# Mutating a nanobody against a Bacillota conserved domain protein

The starting design was a 120-residue nanobody, seated against a largely helical, lysine-rich face of a conserved domain protein from Bacillota.

Target sequence: MAFSYNKLWKLLIDKKMMKKDLMAKTNLTSTTMAKMSKDLPVSMDVLARICKALDVNIGDIVDYVDDETPTI

Starting nanobody: QVQLQESGGGLVQAGGSLRLSCAASGSIFELLQADWDRQAPGKQRELVATITADGNAFYADSVKGRFTISRDNAKNTVYLQMNSLKPEDTAVYYCNADIEDADGELYMYWGQGTQVTVSS

In silico complex, binder last:
Amino acid sequence: MAFSYNKLWKLLIDKKMMKKDLMAKTNLTSTTMAKMSKDLPVSMDVLARICKALDVNIGDIVDYVDDETPTI
Amino acid sequence: QVQLQESGGGLVQAGGSLRLSCAASGSIFELLQADWDRQAPGKQRELVATITADGNAFYADSVKGRFTISRDNAKNTVYLQMNSLKPEDTAVYYCNADIEDADGELYMYWGQGTQVTVSS
């Protein structure tokens, strides 16, 4: 089971927003940001905070990648 | 115990090229997503380029087609190749990266910045 946060990173650069700016708007931690960089799951609360800060929906920040299952 | 260090900045004539490096050192398991930001005199810091852990790159409109972000995972290093430089590219360039250390801890790190000056 795999996730992709590529949309989030593209959205940040399109909005000219650094990761530290998103952290300040959402109160997310450096650890949570790094989890998303590793494409790991985060809580629905985290996703909601990001959606509110960026005025988007969950589907605009994360994808499920159906055919890419890590073997390790 | 993880540190980022930028290098490769300097003075270059308009139309020239520079390659910036951002090297991560210490007890590193994996370099994840990394960014280059810049701050010109009297301006707010702005995001310039992003590279994901799997190598997808995204760019600010002001640098598309001129700058290329890349990574060398064997060296835990991220690069910014800057071509067709303009005086308005003059800034301090900062890298930041998300890193998993050897103990499995995930955290964001920032470098100190490197000056790029493009002369007319």

Residues are numbered sequentially along each chain, without an antibody scheme. All structures and binding effects described here were computed, not measured.

In the nanobody's CDR1 loop, Leu32 lay against target Ser37 and Lys38, and Gln33 against target Trp9 and Lys19. Phe58 of CDR2 covered target Trp9, Lys10 and Ile13, while CDR3 and several framework residues extended the interface. Binder Asp35 and Asp98 formed salt bridges with target Lys19, as binder Glu30 and Glu100 did with target Lys38.

## Y107G

Tyr107 in CDR3 only grazed target Ser30, Thr31 and Ala34. In the computational screen, Y107G was predicted to strengthen binding, and this design became the current lead.

Glycine kept a marginal contact with target Ala34. Binder Asp35 lost its salt bridge, and binder Phe58 left target Trp9 and Ile13. These contacts do not explain the gain; glycine may have allowed a more comfortable loop conformation.

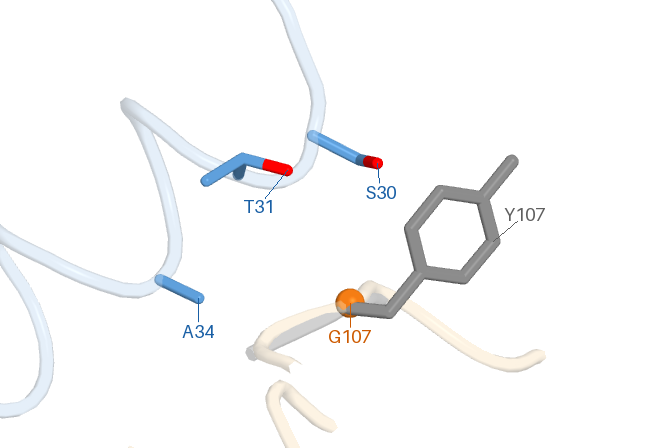
Y107G beside target Ser30, Thr31 and Ala34, with the old side chain gray, the new residue orange and target residues blue. Only one of the repeated predictions is pictured each time, with dashes for its possible hydrogen bonds; a bond that most other predictions lack is treated as absent in the text.

## T52K and D98N

Thr52 in CDR2 rested on target Trp9. Asp98 in CDR3 paired with target Lys19, touched Ala34 and hydrogen-bonded to Ser37. Versus the current lead, the double mutant was predicted to bind far worse.

No reliable pose emerged, so new contacts could not be read. Both mutations made the binder more positive, which may have been unwelcome beside the target's lysines.

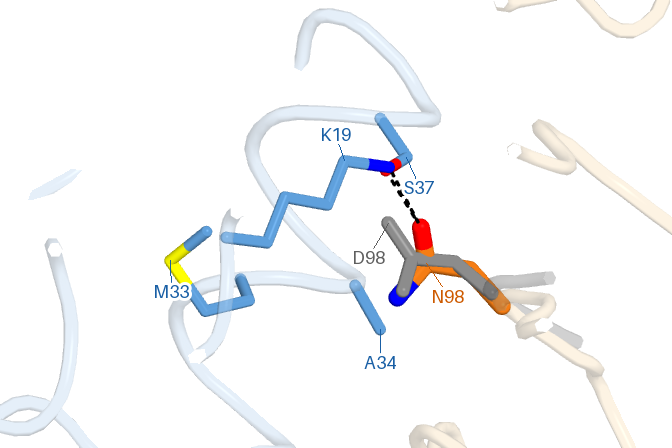
D98N with target Lys19, Met33, Ala34 and Ser37.

## M108E

Met108 in CDR3 lay against target Lys19, Met23 and Met33. The thing to know about M108E is that it weakened the modelled interaction here, so the lead kept methionine.

Glutamate formed a salt bridge with target Lys19 and touched Ser30 and Met33, but lost Met23. In this background, the charge pair apparently did not repay the loss of methionine's nonpolar packing.

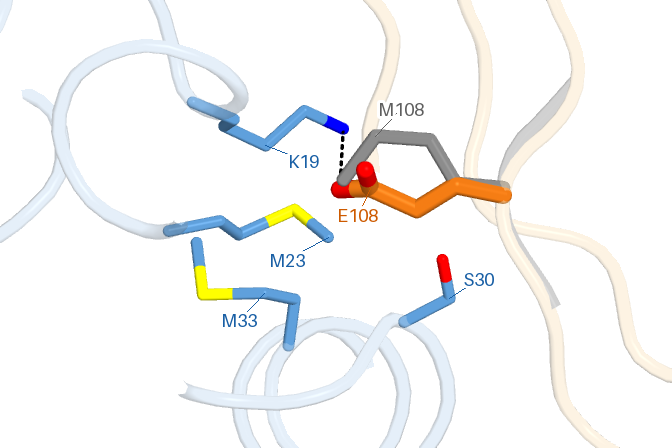
M108E among target Lys19, Met23, Ser30 and Met33.

## Q33L and A53R

Binder Gln33 contacted target Trp9, Lys19 and Ser37, hydrogen-bonding to the lysine, while Ala53 in CDR2 brushed target Ser37. Evaluated together, Q33L and A53R gave a tighter predicted binder, and both were carried forward.

Leucine kept the same neighbours without the hydrogen bond, and arginine lay against target Lys38. Binder Phe58 gained target Asn6 and Trp9, although binder Glu30 lost its salt bridge and Thr52 its packing. Leucine plausibly suited the tryptophan ring and the lysine's hydrocarbon stem, but neither mutation can be credited alone.

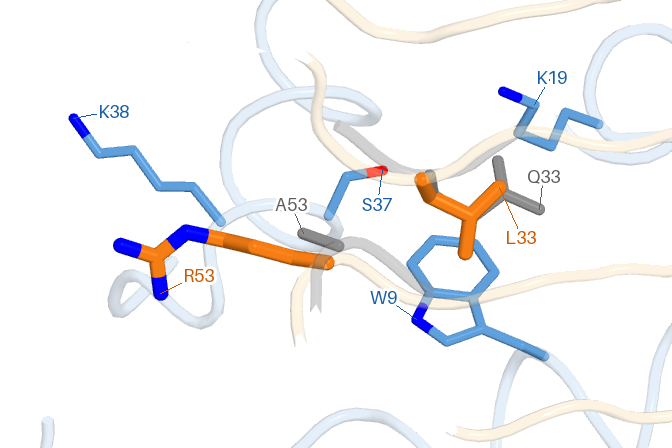
Q33L and A53R with target Trp9, Lys19, Ser37 and Lys38.

## D54K

Asp54 in CDR2 sat near another negative charge, target Asp39. When the D54K design was set against the current lead, its predicted binding was about the same, and it was not adopted.

Lysine only skimmed target Asp39 and Asp67, while binder Asn56 gained a hydrogen bond to target Asn6. The repulsion had probably cost little.

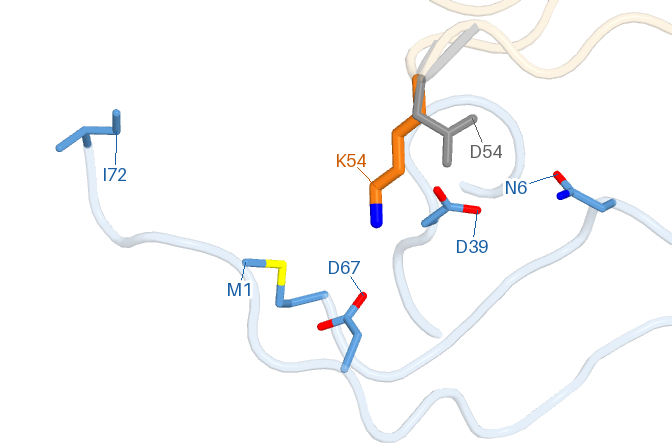
D54K near target Asn6, Asp39 and Asp67.

## L33F and G107L

Binder Leu33 nestled among target Trp9, Lys19 and Ser37, and binder Gly107 scarcely reached target Ala34. The screen predicted that L33F with G107L would greatly weaken binding.

Both new residues kept those neighbours, but binder Asn96 lost its hydrogen bond to target Lys19. The ring may have crowded that lysine, or the loop may have needed glycine.

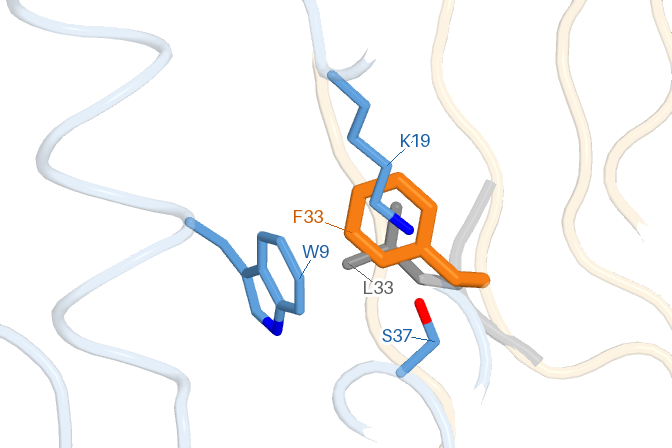
L33F against target Trp9, Lys19 and Ser37.

## F58K and G107V

Binder Phe58 covered target Asn6, Trp9 and Lys10, while binder Gly107 grazed target Ala34. Relative to the current lead, F58K with G107V was expected to bind far worse.

Lysine retained those contacts and added target Ile13, and valine remained marginal. A positive charge near target Lys10, or a branched residue restricting CDR3, could have been responsible.

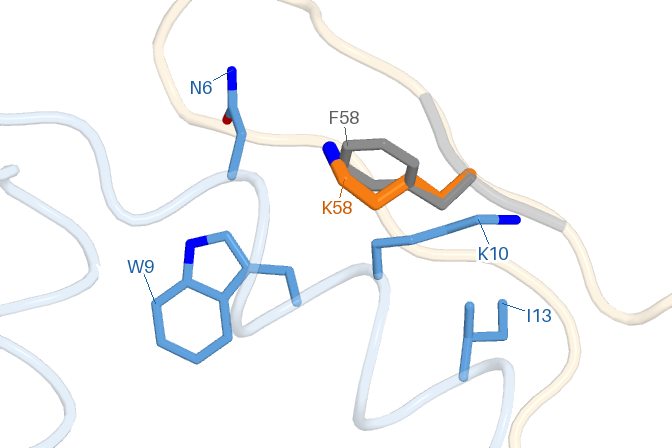
F58K with target Asn6, Trp9, Lys10 and Ile13.

## D54T and L106P

Binder Asp54 lay near target Asp39, and Leu106 in CDR3 rested on target Ala34 and Lys35. The point to note about D54T with L106P is that it sharply weakened the computed interaction.

Threonine made no lasting contact, and proline shifted onto target Ser30, Thr31 and Ala34. Binder Leu33 and Asp98 both lost some packing. Proline's constrained backbone may have reshaped CDR3, though its effect was not isolated.

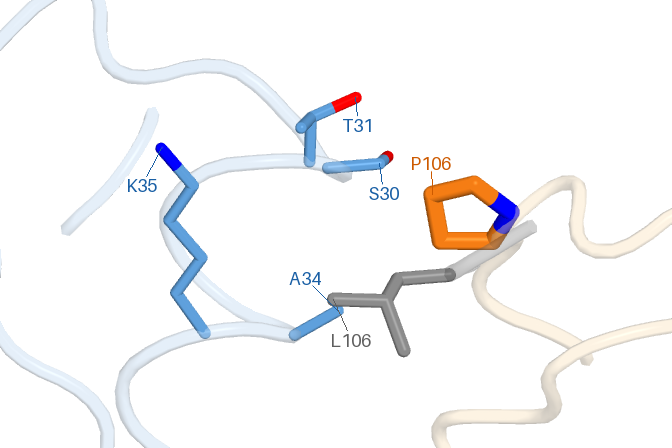
L106P beside target Ser30, Thr31, Ala34 and Lys35.

## R53V and G107L

Binder Arg53 leaned on target Lys38, and binder Gly107 lay at the edge of target Ala34. Combining R53V and G107L produced a looser predicted binder than the current lead.

Valine lost the lysine contact, both new side chains only brushed the target, and binder Leu106 left target Ala34. Shorter reach at position 53 or reduced freedom at 107 could explain the decline.

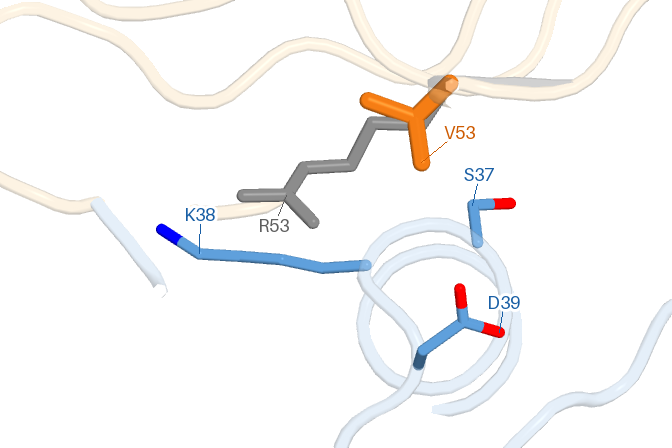
R53V near target Ser37, Lys38 and Asp39.

## N56V and M108D

Asn56 in CDR2 contacted target Asn6, while binder Met108 touched target Lys19, Met23, Ser30 and Met33. Set against the current lead, this design was about equal in predicted binding and was not kept.

Valine hardly reached target Asn6, and aspartate exchanged methionine's packing for a salt bridge with target Lys19. Gains and losses may have cancelled.

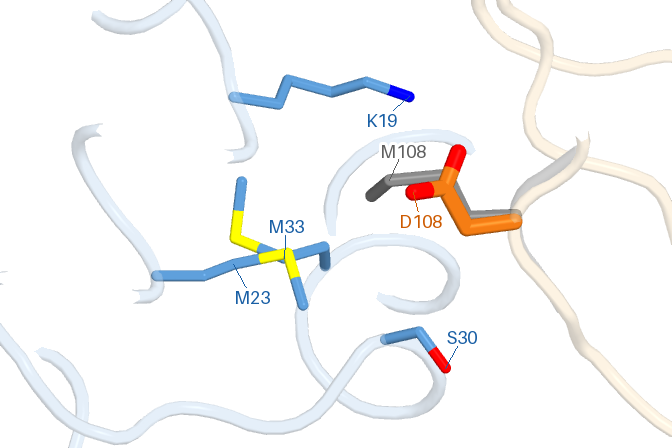
M108D among target Lys19, Met23, Ser30 and Met33.

## L32F and L33R

Binder Leu32 lay on target Ser37 and Lys38, and binder Leu33 on target Trp9, Lys19 and Ser37. In the screen, L32F with L33R was predicted to weaken binding severely.

Phenylalanine added target Ala34, and CDR2 gained hydrogen bonds to target Asn6. Arginine, however, brought positive charge close to target Lys19, a likely penalty that the new contacts could not offset.

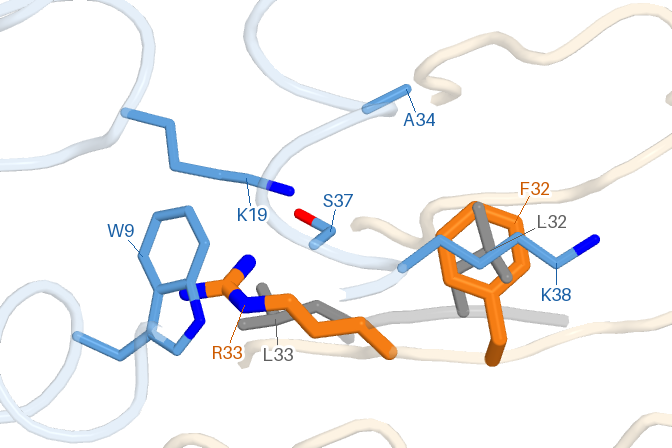
L32F and L33R with target Trp9, Lys19, Ala34, Ser37 and Lys38.

## L33A and T50D

Binder Leu33 filled the space by target Trp9, Lys19 and Ser37, while Thr50 in CDR2 skimmed target Trp9 and Ile13. Versus the current lead, L33A with T50D was computed to bind far worse.

The complex could not be placed with confidence. Alanine may have left a gap, or aspartate may have been poorly tolerated beside nonpolar residues.

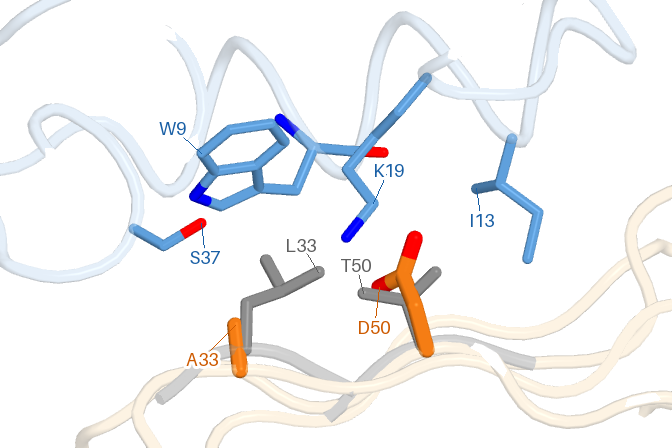
L33A and T50D laid onto the earlier design's pose, with target Trp9, Ile13, Lys19 and Ser37.

## L33Y and D54R

Binder Leu33 touched target Trp9, Lys19 and Ser37, and binder Asp54 faced target Asp39. What matters about L33Y with D54R is that it greatly weakened the predicted interaction.

Arginine formed a salt bridge with target Asp39, and tyrosine kept leucine's neighbours. Yet binder Asn96 lost its hydrogen bond to target Lys19, and binder Met108 left target Met33. As with phenylalanine, crowding at position 33 was a plausible cause.

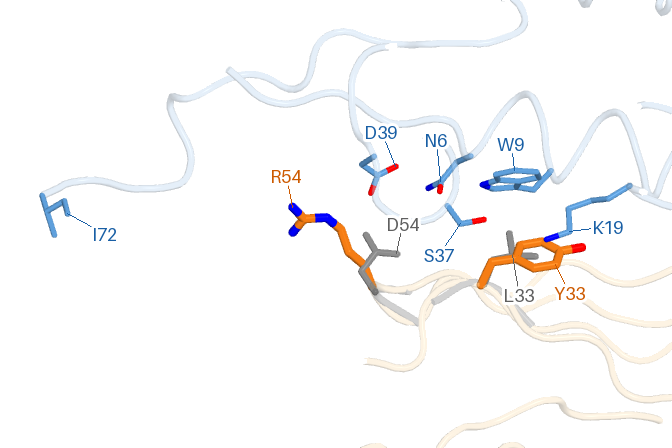
L33Y and D54R with target Trp9, Lys19, Ser37 and Asp39.

## F58L

Binder Phe58 sat over target Asn6, Trp9 and Lys10. Evaluated alone, F58L gave a binder predicted to be about as tight as the current lead, which stayed in place.

Leucine contacted target Trp9 and Ile13, and framework Leu47 of the binder gained target Met17. An aromatic ring therefore seemed unnecessary here.

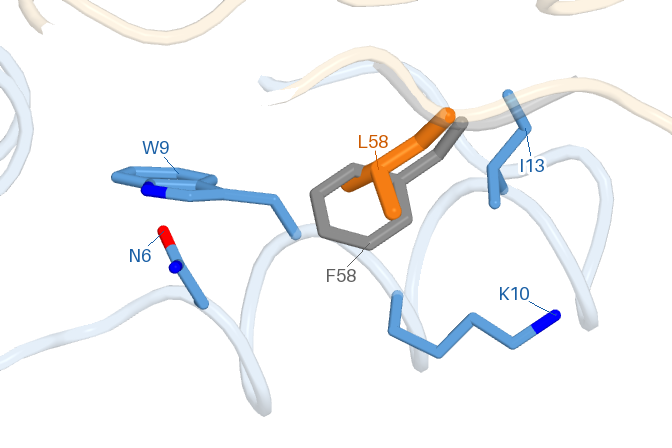
F58L against target Asn6, Trp9, Lys10 and Ile13.

## D98H

Binder Asp98 formed a salt bridge with target Lys19, touched Ala34 and hydrogen-bonded to Ser37. Compared with the current lead, D98H was essentially indistinguishable in computed binding and was not retained.

Histidine kept the hydrogen bond and lay against target Met33, Ala34 and Ser37. Target Lys19 lost binder residues 98 and 96 as partners but gained binder Asp35 and Thr50, which may have compensated.

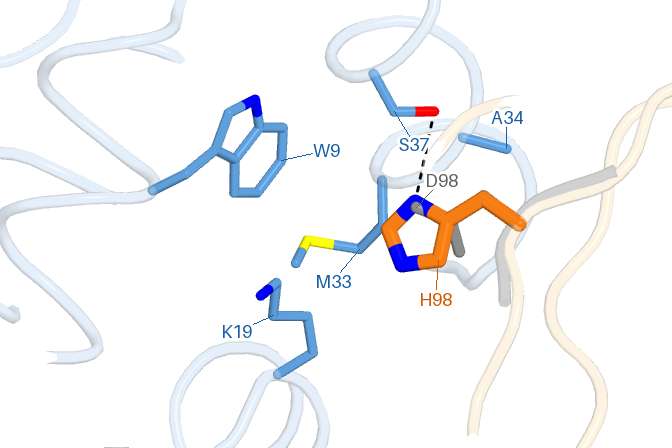
D98H with target Trp9, Lys19, Met33, Ala34 and Ser37.

## L33W and L106V

Binder Leu33 met target Trp9, Lys19 and Ser37, while binder Leu106 covered target Ala34 and Lys35. The screen predicted much weaker binding for L33W with L106V.

The new tryptophan hydrogen-bonded to target Ser37, but neither it nor binder Phe58 rested on target Trp9. Valine lost target Lys35. Too much bulk at one position and too little reach at the other may both have contributed.

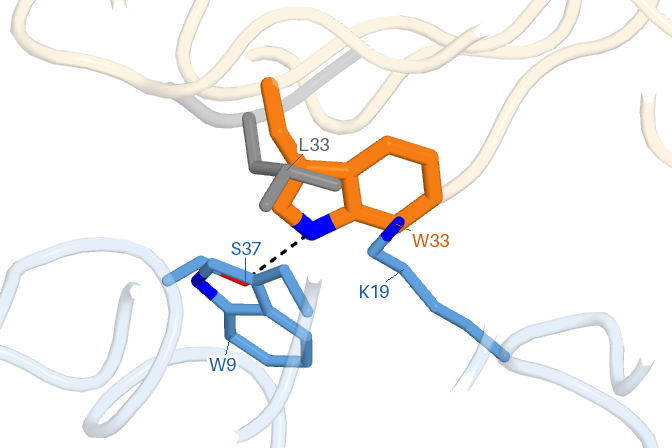
L33W beside target Trp9, Lys19 and Ser37.

## D54N

Binder Asp54 still lay close to the like-charged target Asp39. Versus the current lead, D54N was predicted to bind about equally well, so aspartate stayed.

Asparagine removed the charge and only grazed target Asp39. Like D54K, this suggested that the position contributed little.

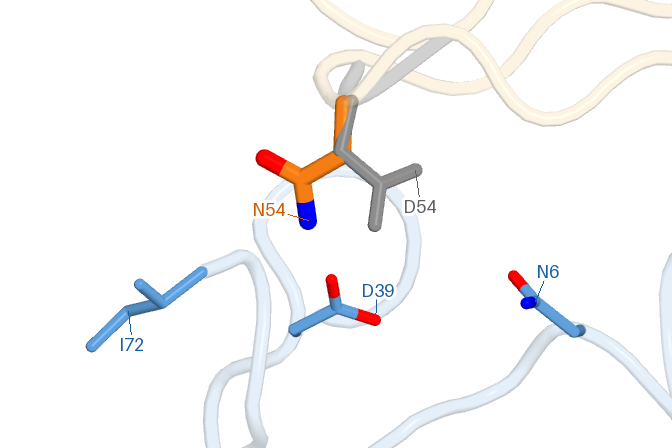
D54N near target Asn6, Asp39 and Ile72.

## N56V and M108E

Binder Asn56 rested on target Asn6, and binder Met108 on target Lys19, Met23, Ser30 and Met33. The thing to know about N56V with M108E is that it strengthened the modelled interaction, making this design the current lead.

Valine just brushed target Asn6, glutamate formed a salt bridge with target Lys19, and binder Arg45 no longer sat near the like-charged target Lys20. This design differed from N56V with M108D only at position 108, so glutamate's extra length probably helped. M108E had been unfavorable before positions 33, 53 and 56 changed, which suggests that its value depended on the surrounding sequence.

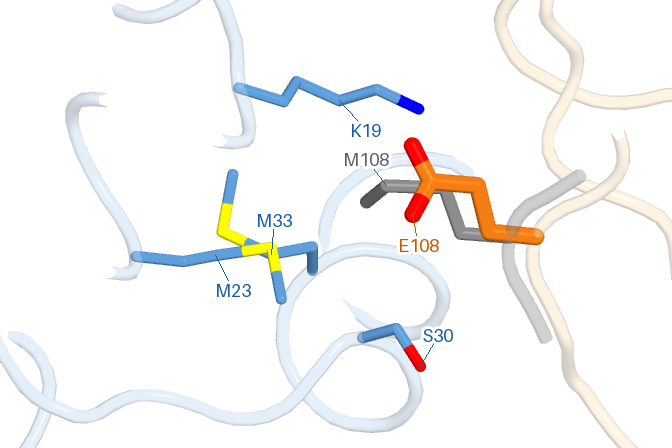
M108E with target Lys19, Met23, Ser30 and Met33.

## L33R and T50G

Binder Leu33 contacted target Trp9, Lys19 and Ser37, while binder Thr50 lightly touched target Trp9 and Ile13. Evaluated as a pair, L33R and T50G gave a far looser predicted binder than the current lead.

Arginine kept target Trp9 and Ser37 but lost Lys19, which also lost its hydrogen bond with binder Asn96. Glycine made no stable contact. Charge repulsion may have disturbed the lysine, although removing threonine could also have mattered.

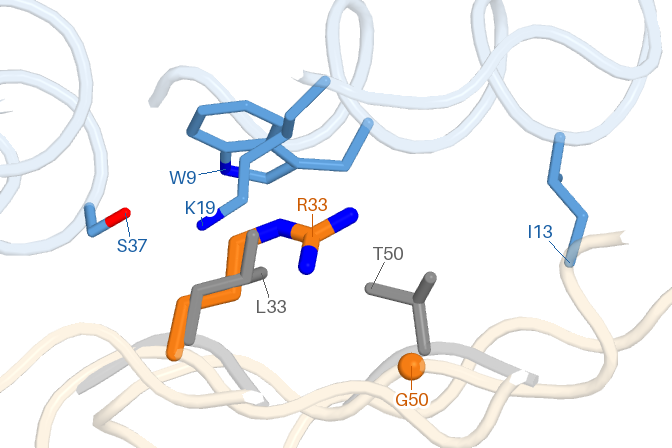
L33R and T50G with target Trp9, Ile13, Lys19 and Ser37.

## Y107G, Q33L, A53R, N56V and M108E together

The best design carried these five mutations. It was predicted to bind far better than the start, with a confidently modelled interface.

Final sequence: QVQLQESGGGLVQAGGSLRLSCAASGSIFELLLADWDRQAPGKQRELVATITRDGVAFYADSVKGRFTISRDNAKNTVYLQMNSLKPEDTAVYYCNADIEDADGELGEYWGQGTQVTVSS

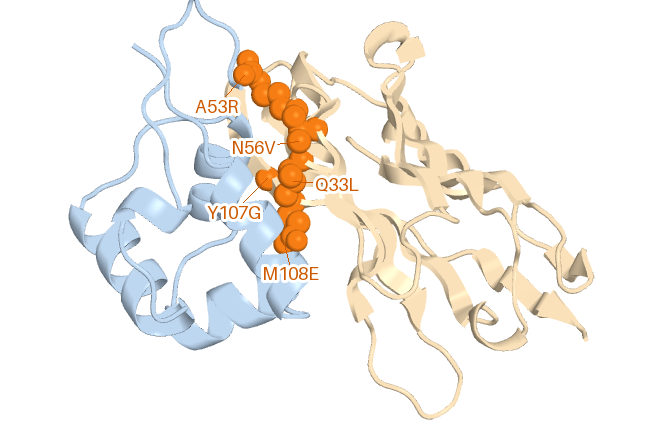
The whole final complex, with the target pale blue, the binder pale orange and side chains that differ from the start as orange spheres.

## What this target wants from a binder

The predictions favored a medium-sized nonpolar residue at binder position 33, against target Trp9, Lys19 and Ser37. Every design that replaced this leucine with alanine, arginine or an aromatic residue fared far worse, though each carried a second mutation.

Around target Lys19, they favored polar and acidic partners: binder Asn96, Asp98 and Glu108, the last only in a background containing Leu33, Arg53 and Val56. Histidine was tolerated at 98. Target Lys38 was met by a salt bridge from binder Glu100 and packing from binder Leu32 and Arg53. Phenylalanine or leucine at binder position 58 covered target Trp9, and binder Leu106 covered target Ala34 and Lys35. Glycine was preferred at binder position 107, probably for its backbone freedom, while charge at 54 mattered little.

With the caution that paired mutations blur the blame, the predictions argued against positive charge at binder positions 33, 52 and 58, aspartate or glycine at 50, proline or valine at 106, and bulky side chains at 107.